Mutations in a minibinder designed against nitric oxide dioxygenase

The target was nitric oxide dioxygenase from Bacteroidota, possibly a single domain of it.

Target sequence: MPITFISGGVGVTPLISMLQSLSFDKPSQPLTWVHPCRNQTVHAFKEDVKSMAENNPDLSQHIFYDALTEKDEKDGVLQGPLDLNKIEAFPKESQYYICGPAGFIAQQHKELIAKGVPGDAISFEEFGPQLLNLN

Starting binder sequence: DELEKTAKKILSLAKDRFKEVFGVELPELEISRIYDYKGPISYYALLLVDKKTGNYLEVEAKKKGDDLTVVYEVFYDDDDNN

The two are predicted to dock like this:
């Protein structure tokens, strides 16, 4: 069963840890990594994922930058904000893990449901500013 | 206790990076949450808050052996709450 990771903000951290574990334990596991961020300078764990992809030919990446340069586009980065419709060969039959702020999760969950992904195939954990409960 | 020491080190590194990038000192922040994910490379996430203003900082770091690096840092204030 393929696994797709969709991260927003610091929600990338639990997902990169899962990706590292799978890359060591199951190097032939079909994996898809989806991560939006502002630009290259705040692209968390960029080189870590690149290294994992070099060792796992079944790991696909879909990276989105809000401030996309011509060089970034040549390197395969997509124009943000995150738009699942821009992902070629989107893995409909996959387990999905979404981690990020509540609004990010709600939007991506809605988009996945609209694409026909069963609700029970989507796992998510709220992670980010919404968890601070500043009251 | 080991996690608390690591978190304080990450916070110190994040303060240095914030000053370098933005040219001002971080306000005094409290650690709200600490997450660690152990492995050959250990990954960390810190959520820090100034409870007086609602401003917060998100910090991501990694540790490989003894090498601890801040790899992502975002500051939010009340005007960014949407």

However plausible they appear, all structures and binding effects described here were computed, not measured.

1. When L47F, V71E and V74E were introduced into the starting binder, predicted binding improved. L47 had only grazed target V10 and G128, whereas the larger F47 ring packed against both and reached target F127 and L132. E74 formed a new salt bridge with target R38, and E71 lay against target F45 as valine had. Both the added nonpolar contact and the charge pair plausibly helped. This candidate became the parent sequence.

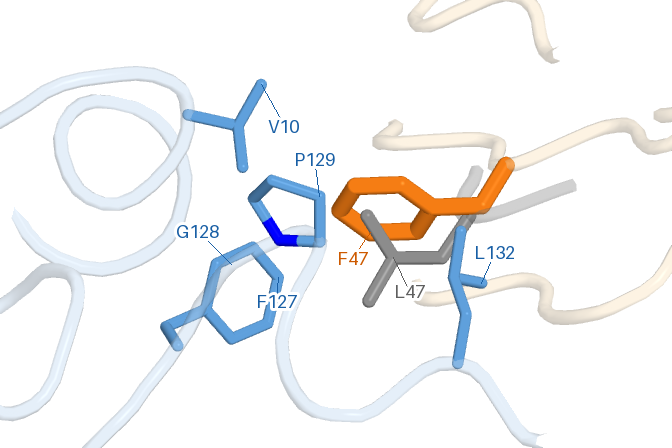
L47F near target V10, F127, G128 and L132, with the old side chain gray, the new one orange and target residues blue. Only one of the repeated predictions is pictured each time, with dashes for its possible hydrogen bonds; the discussion ignores those that don't recur across predictions.

2. Scoring Y37F, E58L and E74P suggested far poorer binding, and no reliable complex was obtained. In the parent, Y37 had rested on target T13, P14 and S17, and E58 on target V10 and P129. Proline at 74 could not pair with target R38 and might have distorted the fourth strand, but the cause was not isolated. The parent was retained.

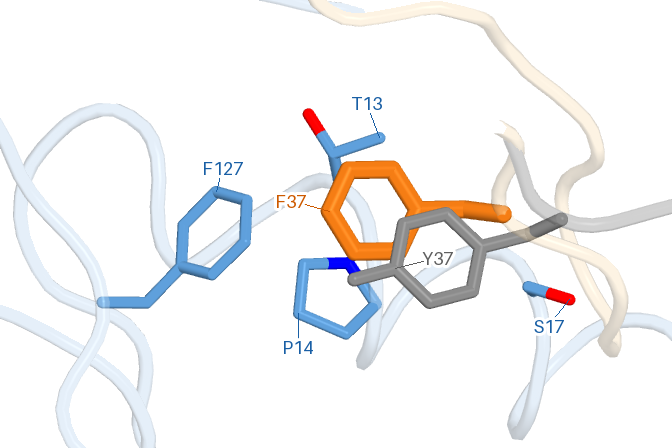
Y37F laid onto the parent's pose, beside target T13, P14, S17 and F127.

3. The binder carrying I41N, Y43V and E74Q was predicted to underperform the parent by a wide margin, with no dependable pose, and was discarded. Y43 had spanned target I16, S17 and F45 and hydrogen-bonded to target D48, which a short valine was unlikely to reproduce. Glutamine at 74 removed the charge facing target R38. I41 had bonded to target Q20 through its backbone, so its side chain perhaps mattered less.

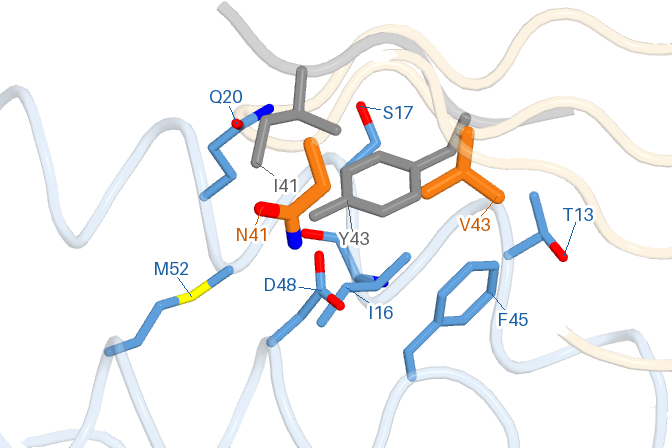
Y43V and I41N laid onto the parent's pose, near target I16, S17, Q20, F45 and D48.

4. According to the prediction, the R33I, E60I, K62Y variant bound about as well as the parent, which was kept. I33 gave up a hydrogen bond to the backbone of target L131 but added contact with target L132, and I60 additionally reached target T13. Y62 stayed on target F45 without lysine's salt bridge to target D48, and binder Y43 and I41 also lost their hydrogen bonds. Extra nonpolar packing may have offset the polar losses.

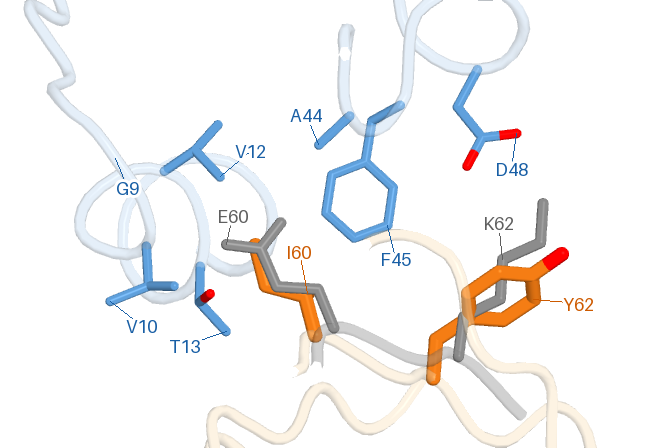
E60I and K62Y near target V10, T13, F45 and D48.

5. With Y44T, G54V and E71M introduced, predicted binding declined sharply, no trustworthy pose emerged, and the parent stood. Y44 and G54 had scarcely met the target, and E71 had packed against target F45, as methionine in principle could. These contacts did not explain the result; replacing a glycine or a large aromatic residue may have disturbed the binder's own fold.

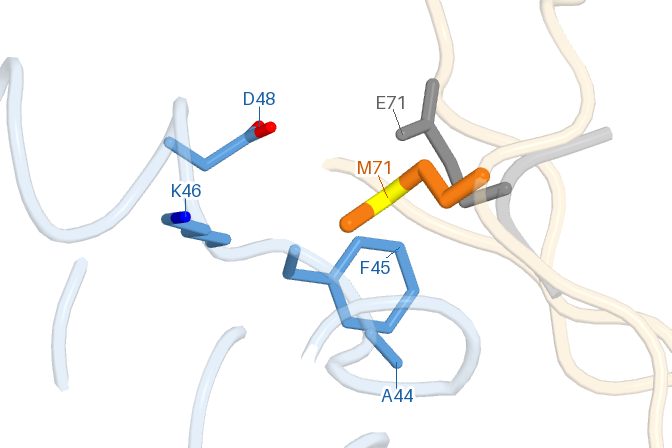
E71M laid onto the parent's pose, near target A44, F45, K46 and D48.

6. Scoring R33V and Y37H suggested essentially unchanged binding, so neither was adopted. V33 still touched target L131 but no longer bonded to its backbone. The smaller H37 retained only target S17, while binder Y35 took over the contacts with target T13 and P14. This neighboring ring may have compensated.

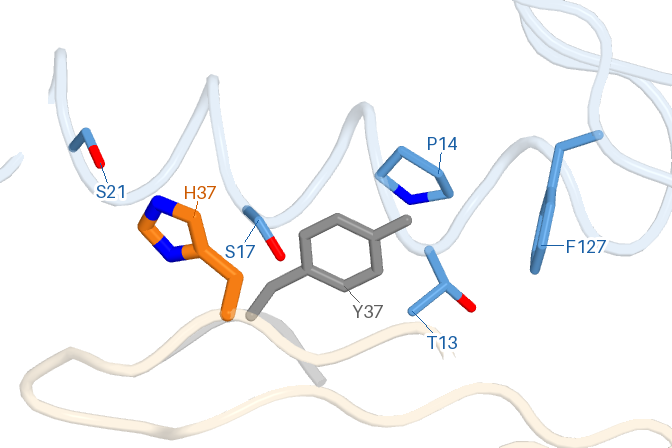
Y37H beside target T13, P14, S17 and F127.

7. The binder carrying Y37F and E60A was predicted to outperform the parent greatly. F37 kept target T13, P14 and S17 and gained target F127, while A60 left target V10 but remained on target F45. Binder E58 and R17 gained hydrogen bonds to the backbones of target V10 and T41, respectively. Removing a hydroxyl and a carboxylate from largely nonpolar surroundings may have allowed a closer fit, although their contributions were not separated. In hindsight, Y37F alone was unlikely to explain candidate 2. This became the parent sequence.

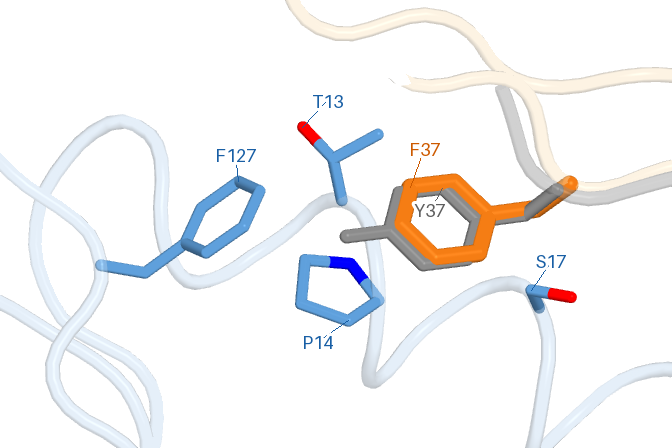
Y37F beside target T13, P14, S17 and F127.

8. According to the prediction, the S32Y, R33W, N81L variant bound much like the parent and did not replace it. Y32 packed against target L132, which serine had only brushed, and L81 made a new contact with target P129. W33, however, lost arginine's hold on target L131 and L132. The gains and losses apparently balanced.

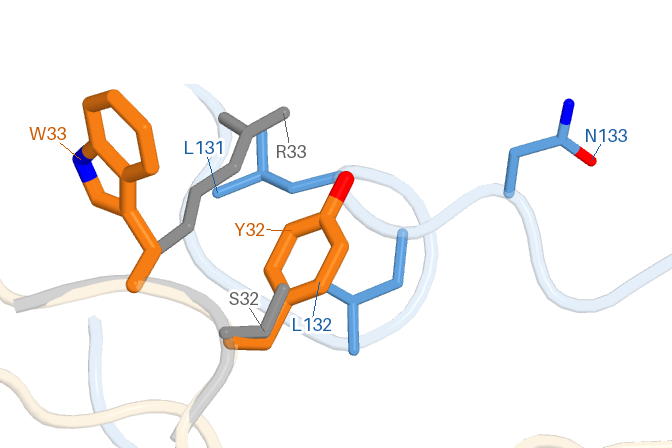
S32Y and R33W near target L131, L132 and N133.

9. When L11R and S32Y were introduced, predicted binding fell steeply and the binder could not be placed with confidence. S32Y, beside target L132, had been tolerated in candidate 8, making L11R the likelier cause. L11 lay in the binder's first helix without steady target contact, so a charge there may have disrupted internal packing. The parent was unchanged.

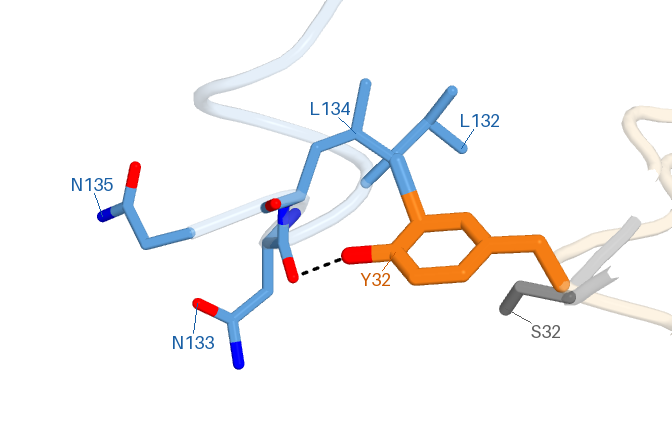
S32Y near target L132, N133, L134 and N135.

10. Scoring F37Y, Y43Q and Y72F suggested much weaker binding, and all were rejected. Restoring tyrosine at 37 forfeited target F127. Q43 still met target I16, S17 and F45, but lost target Q20 and the hydrogen bond to target D48, while F72 lost target V42. Binder R33 and E58 also lost their bonds to the target backbone. Weakening these aromatic contacts together probably loosened the interface.

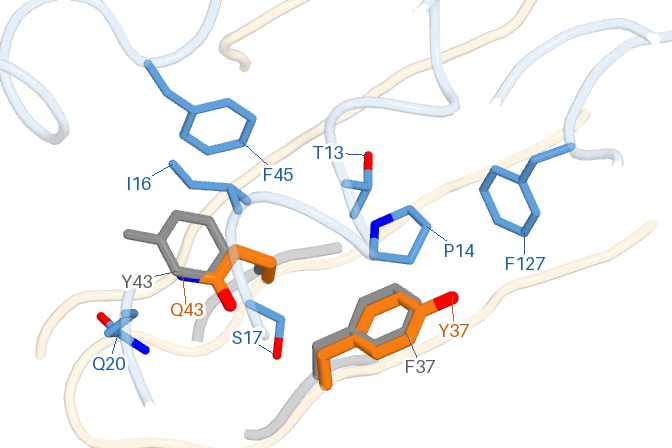
Y43Q and F37Y near target T13, P14, I16, S17, Q20, F45 and F127.

11. The binder carrying A60S and Y72L fell far short of the parent in predicted binding and was set aside. S60 stayed on target F45 and added a hydrogen bond to target T13. L72 barely reached target V42, whereas tyrosine had covered target G9, V10 and V42. Binder R17 and E71 lost bonds to the backbones of target T41 and F45. The missing ring was a plausible cause, though a polar group at 60 may also have been costly.

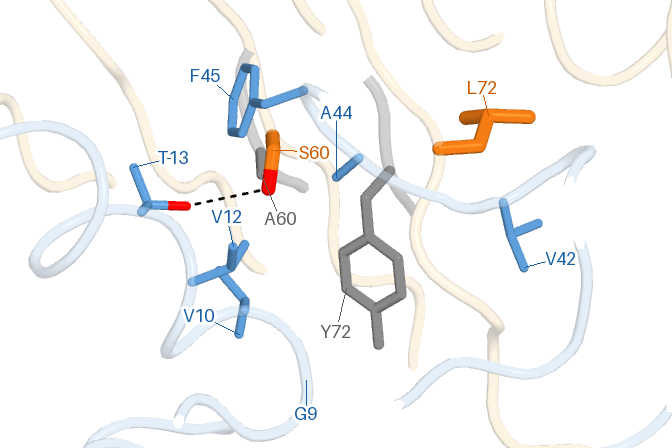
A60S and Y72L near target G9, V10, T13, V42 and F45.

12. According to the prediction, the V21E, K38P, N81L variant bound better than the parent. L81 packed against target P129, where asparagine had made no steady contact. E21 only skimmed target T41, and P38 stayed clear of the target, though proline may have stiffened its loop. Binder Y35 and Y56 gained target L131 and L134, respectively. Broader nonpolar coverage may have helped, but N81L had also appeared in the neutral candidate 8 and could not be credited alone. All three mutations were carried forward.

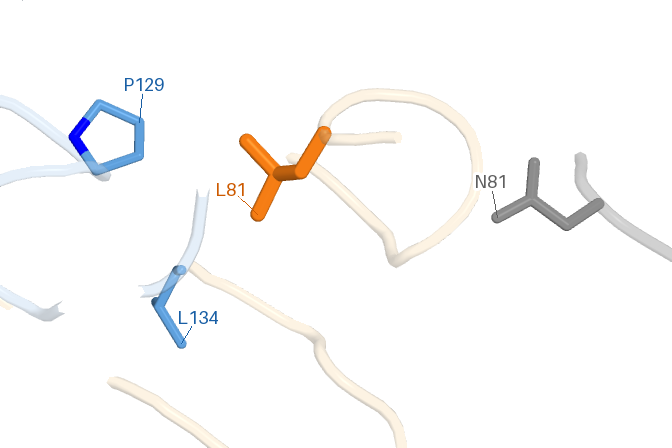
N81L near target P129 and L134, with the old binder laid onto the new pose.

13. On introducing S32A, E58A and K62E, predicted binding dropped markedly, so the parent was kept. A32 preserved contact with target L132, but A58 lost the hydrogen bond to the backbone of target V10. E62 replaced the salt bridge to target D48 with a like-charge approach, although binder K64 now paired with that aspartate. Since candidate 4 had tolerated losing the bridge, repulsion or the loss at 58 seemed the likelier cause.

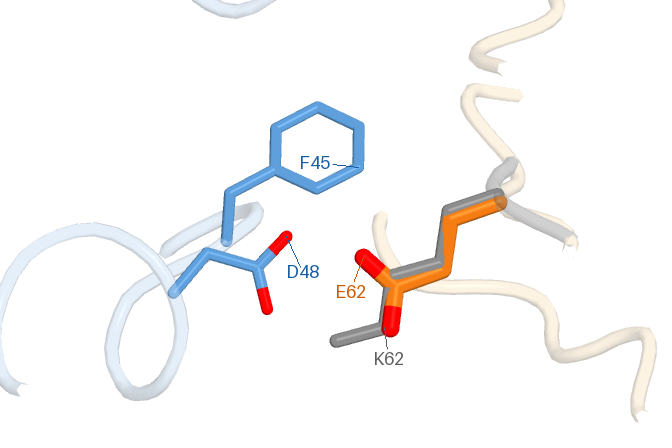
K62E beside target F45 and D48.

14. Scoring V49M, V59M and Y72M suggested poorer binding, and the parent stood. M49 lost valine's contact with target L134, and binder Y56 slipped off target P129 and L134. M72 held target V42 and A44 but not G9 and V10, consistent with a preference for a broad ring there. M59, like valine, hardly touched target V10.

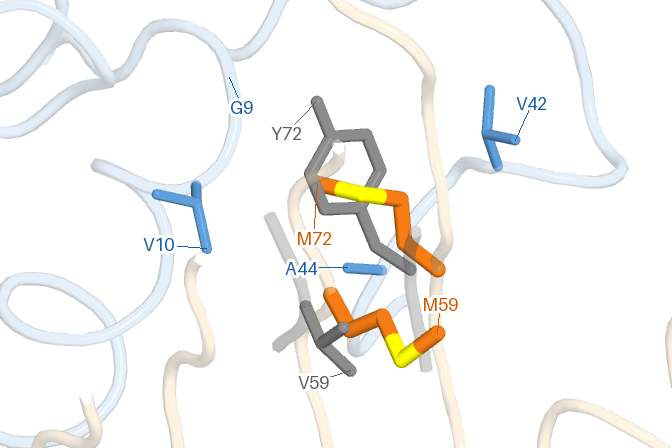
Y72M and V59M near target G9, V10, V42 and A44.

15. The binder carrying V59F and E74D was predicted to bind far less well than the parent and was dropped. D74 kept the salt bridge to target R38, and F59 remained marginal to target V10, so the mutated residues' contacts did not explain the decline. Binder R33 lost target L132, and binder V49 and Y56 lost target L134, perhaps because the bulkier ring or shorter acid shifted the sheet.

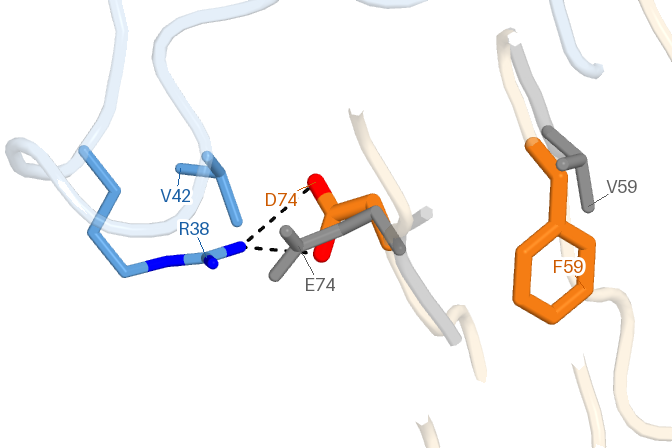
E74D and V59F with target R38 and V42.

16. According to the prediction, the I41V, E58P, A61R variant bound much worse than the parent and was not adopted. V41 kept its backbone hydrogen bond to target Q20, and R61, like alanine, only grazed target F45. P58 still touched target V10 but lost the bond to its backbone, and proline may have distorted the third strand. Binder R17 and R33 also lost their hydrogen bonds to the target.

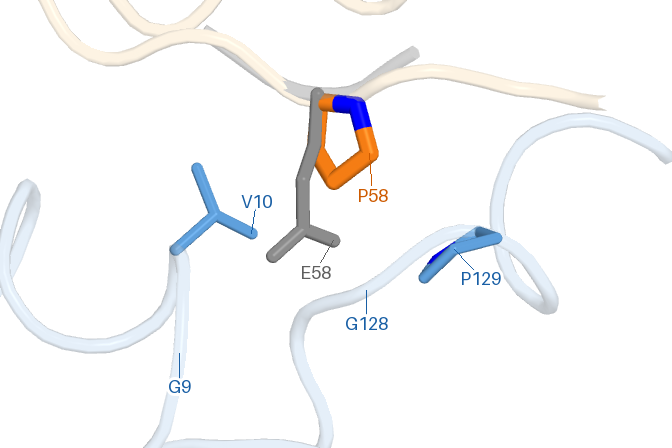
E58P near target G9, V10, G128 and P129.

The best design overall was candidate 12, which combined V21E, Y37F, K38P, L47F, E60A, V71E, V74E and N81L. It had a confidently modelled interface and was predicted to bind far better than the starting binder.

Final binder sequence: DELEKTAKKILSLAKDRFKEEFGVELPELEISRIYDFPGPISYYALFLVDKKTGNYLEVAAKKKGDDLTVEYEEFYDDDDLN

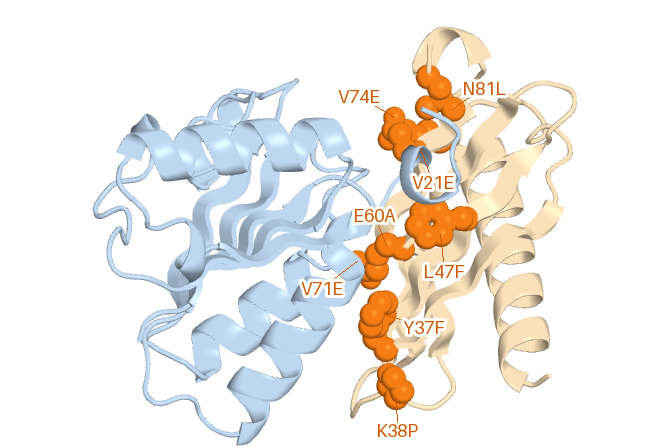
The final complex, with the target pale blue, the binder pale orange and side chains differing from the start as orange spheres.

The predictions favored a binder sheet presenting aromatic side chains to a largely nonpolar target surface. F37 covered target T13, P14, S17 and F127, and F47 covered target V10, F127, G128, L131 and L132. Y43 lay along target I16, S17 and Q20 while bonding to target D48, and Y72 spanned target G9, V10, V42 and A44. Alanine suited position 60 against target F45, and V49, Y56 and L81 together extended the packing to target P129 and L134.

The favored polar partners were glutamate at 58 for the backbone of target V10, glutamate at 74 for target R38, and lysine at 62 for target D48. Positions 32 and 33 appeared more permissive. The predictions disfavored nonaromatic residues at 43 or 72, an acid at 62, proline at strand positions 58 or 74, larger residues at 59, and a charge at 11. Because mutations were always tested in groups, each of these preferences remained an inference.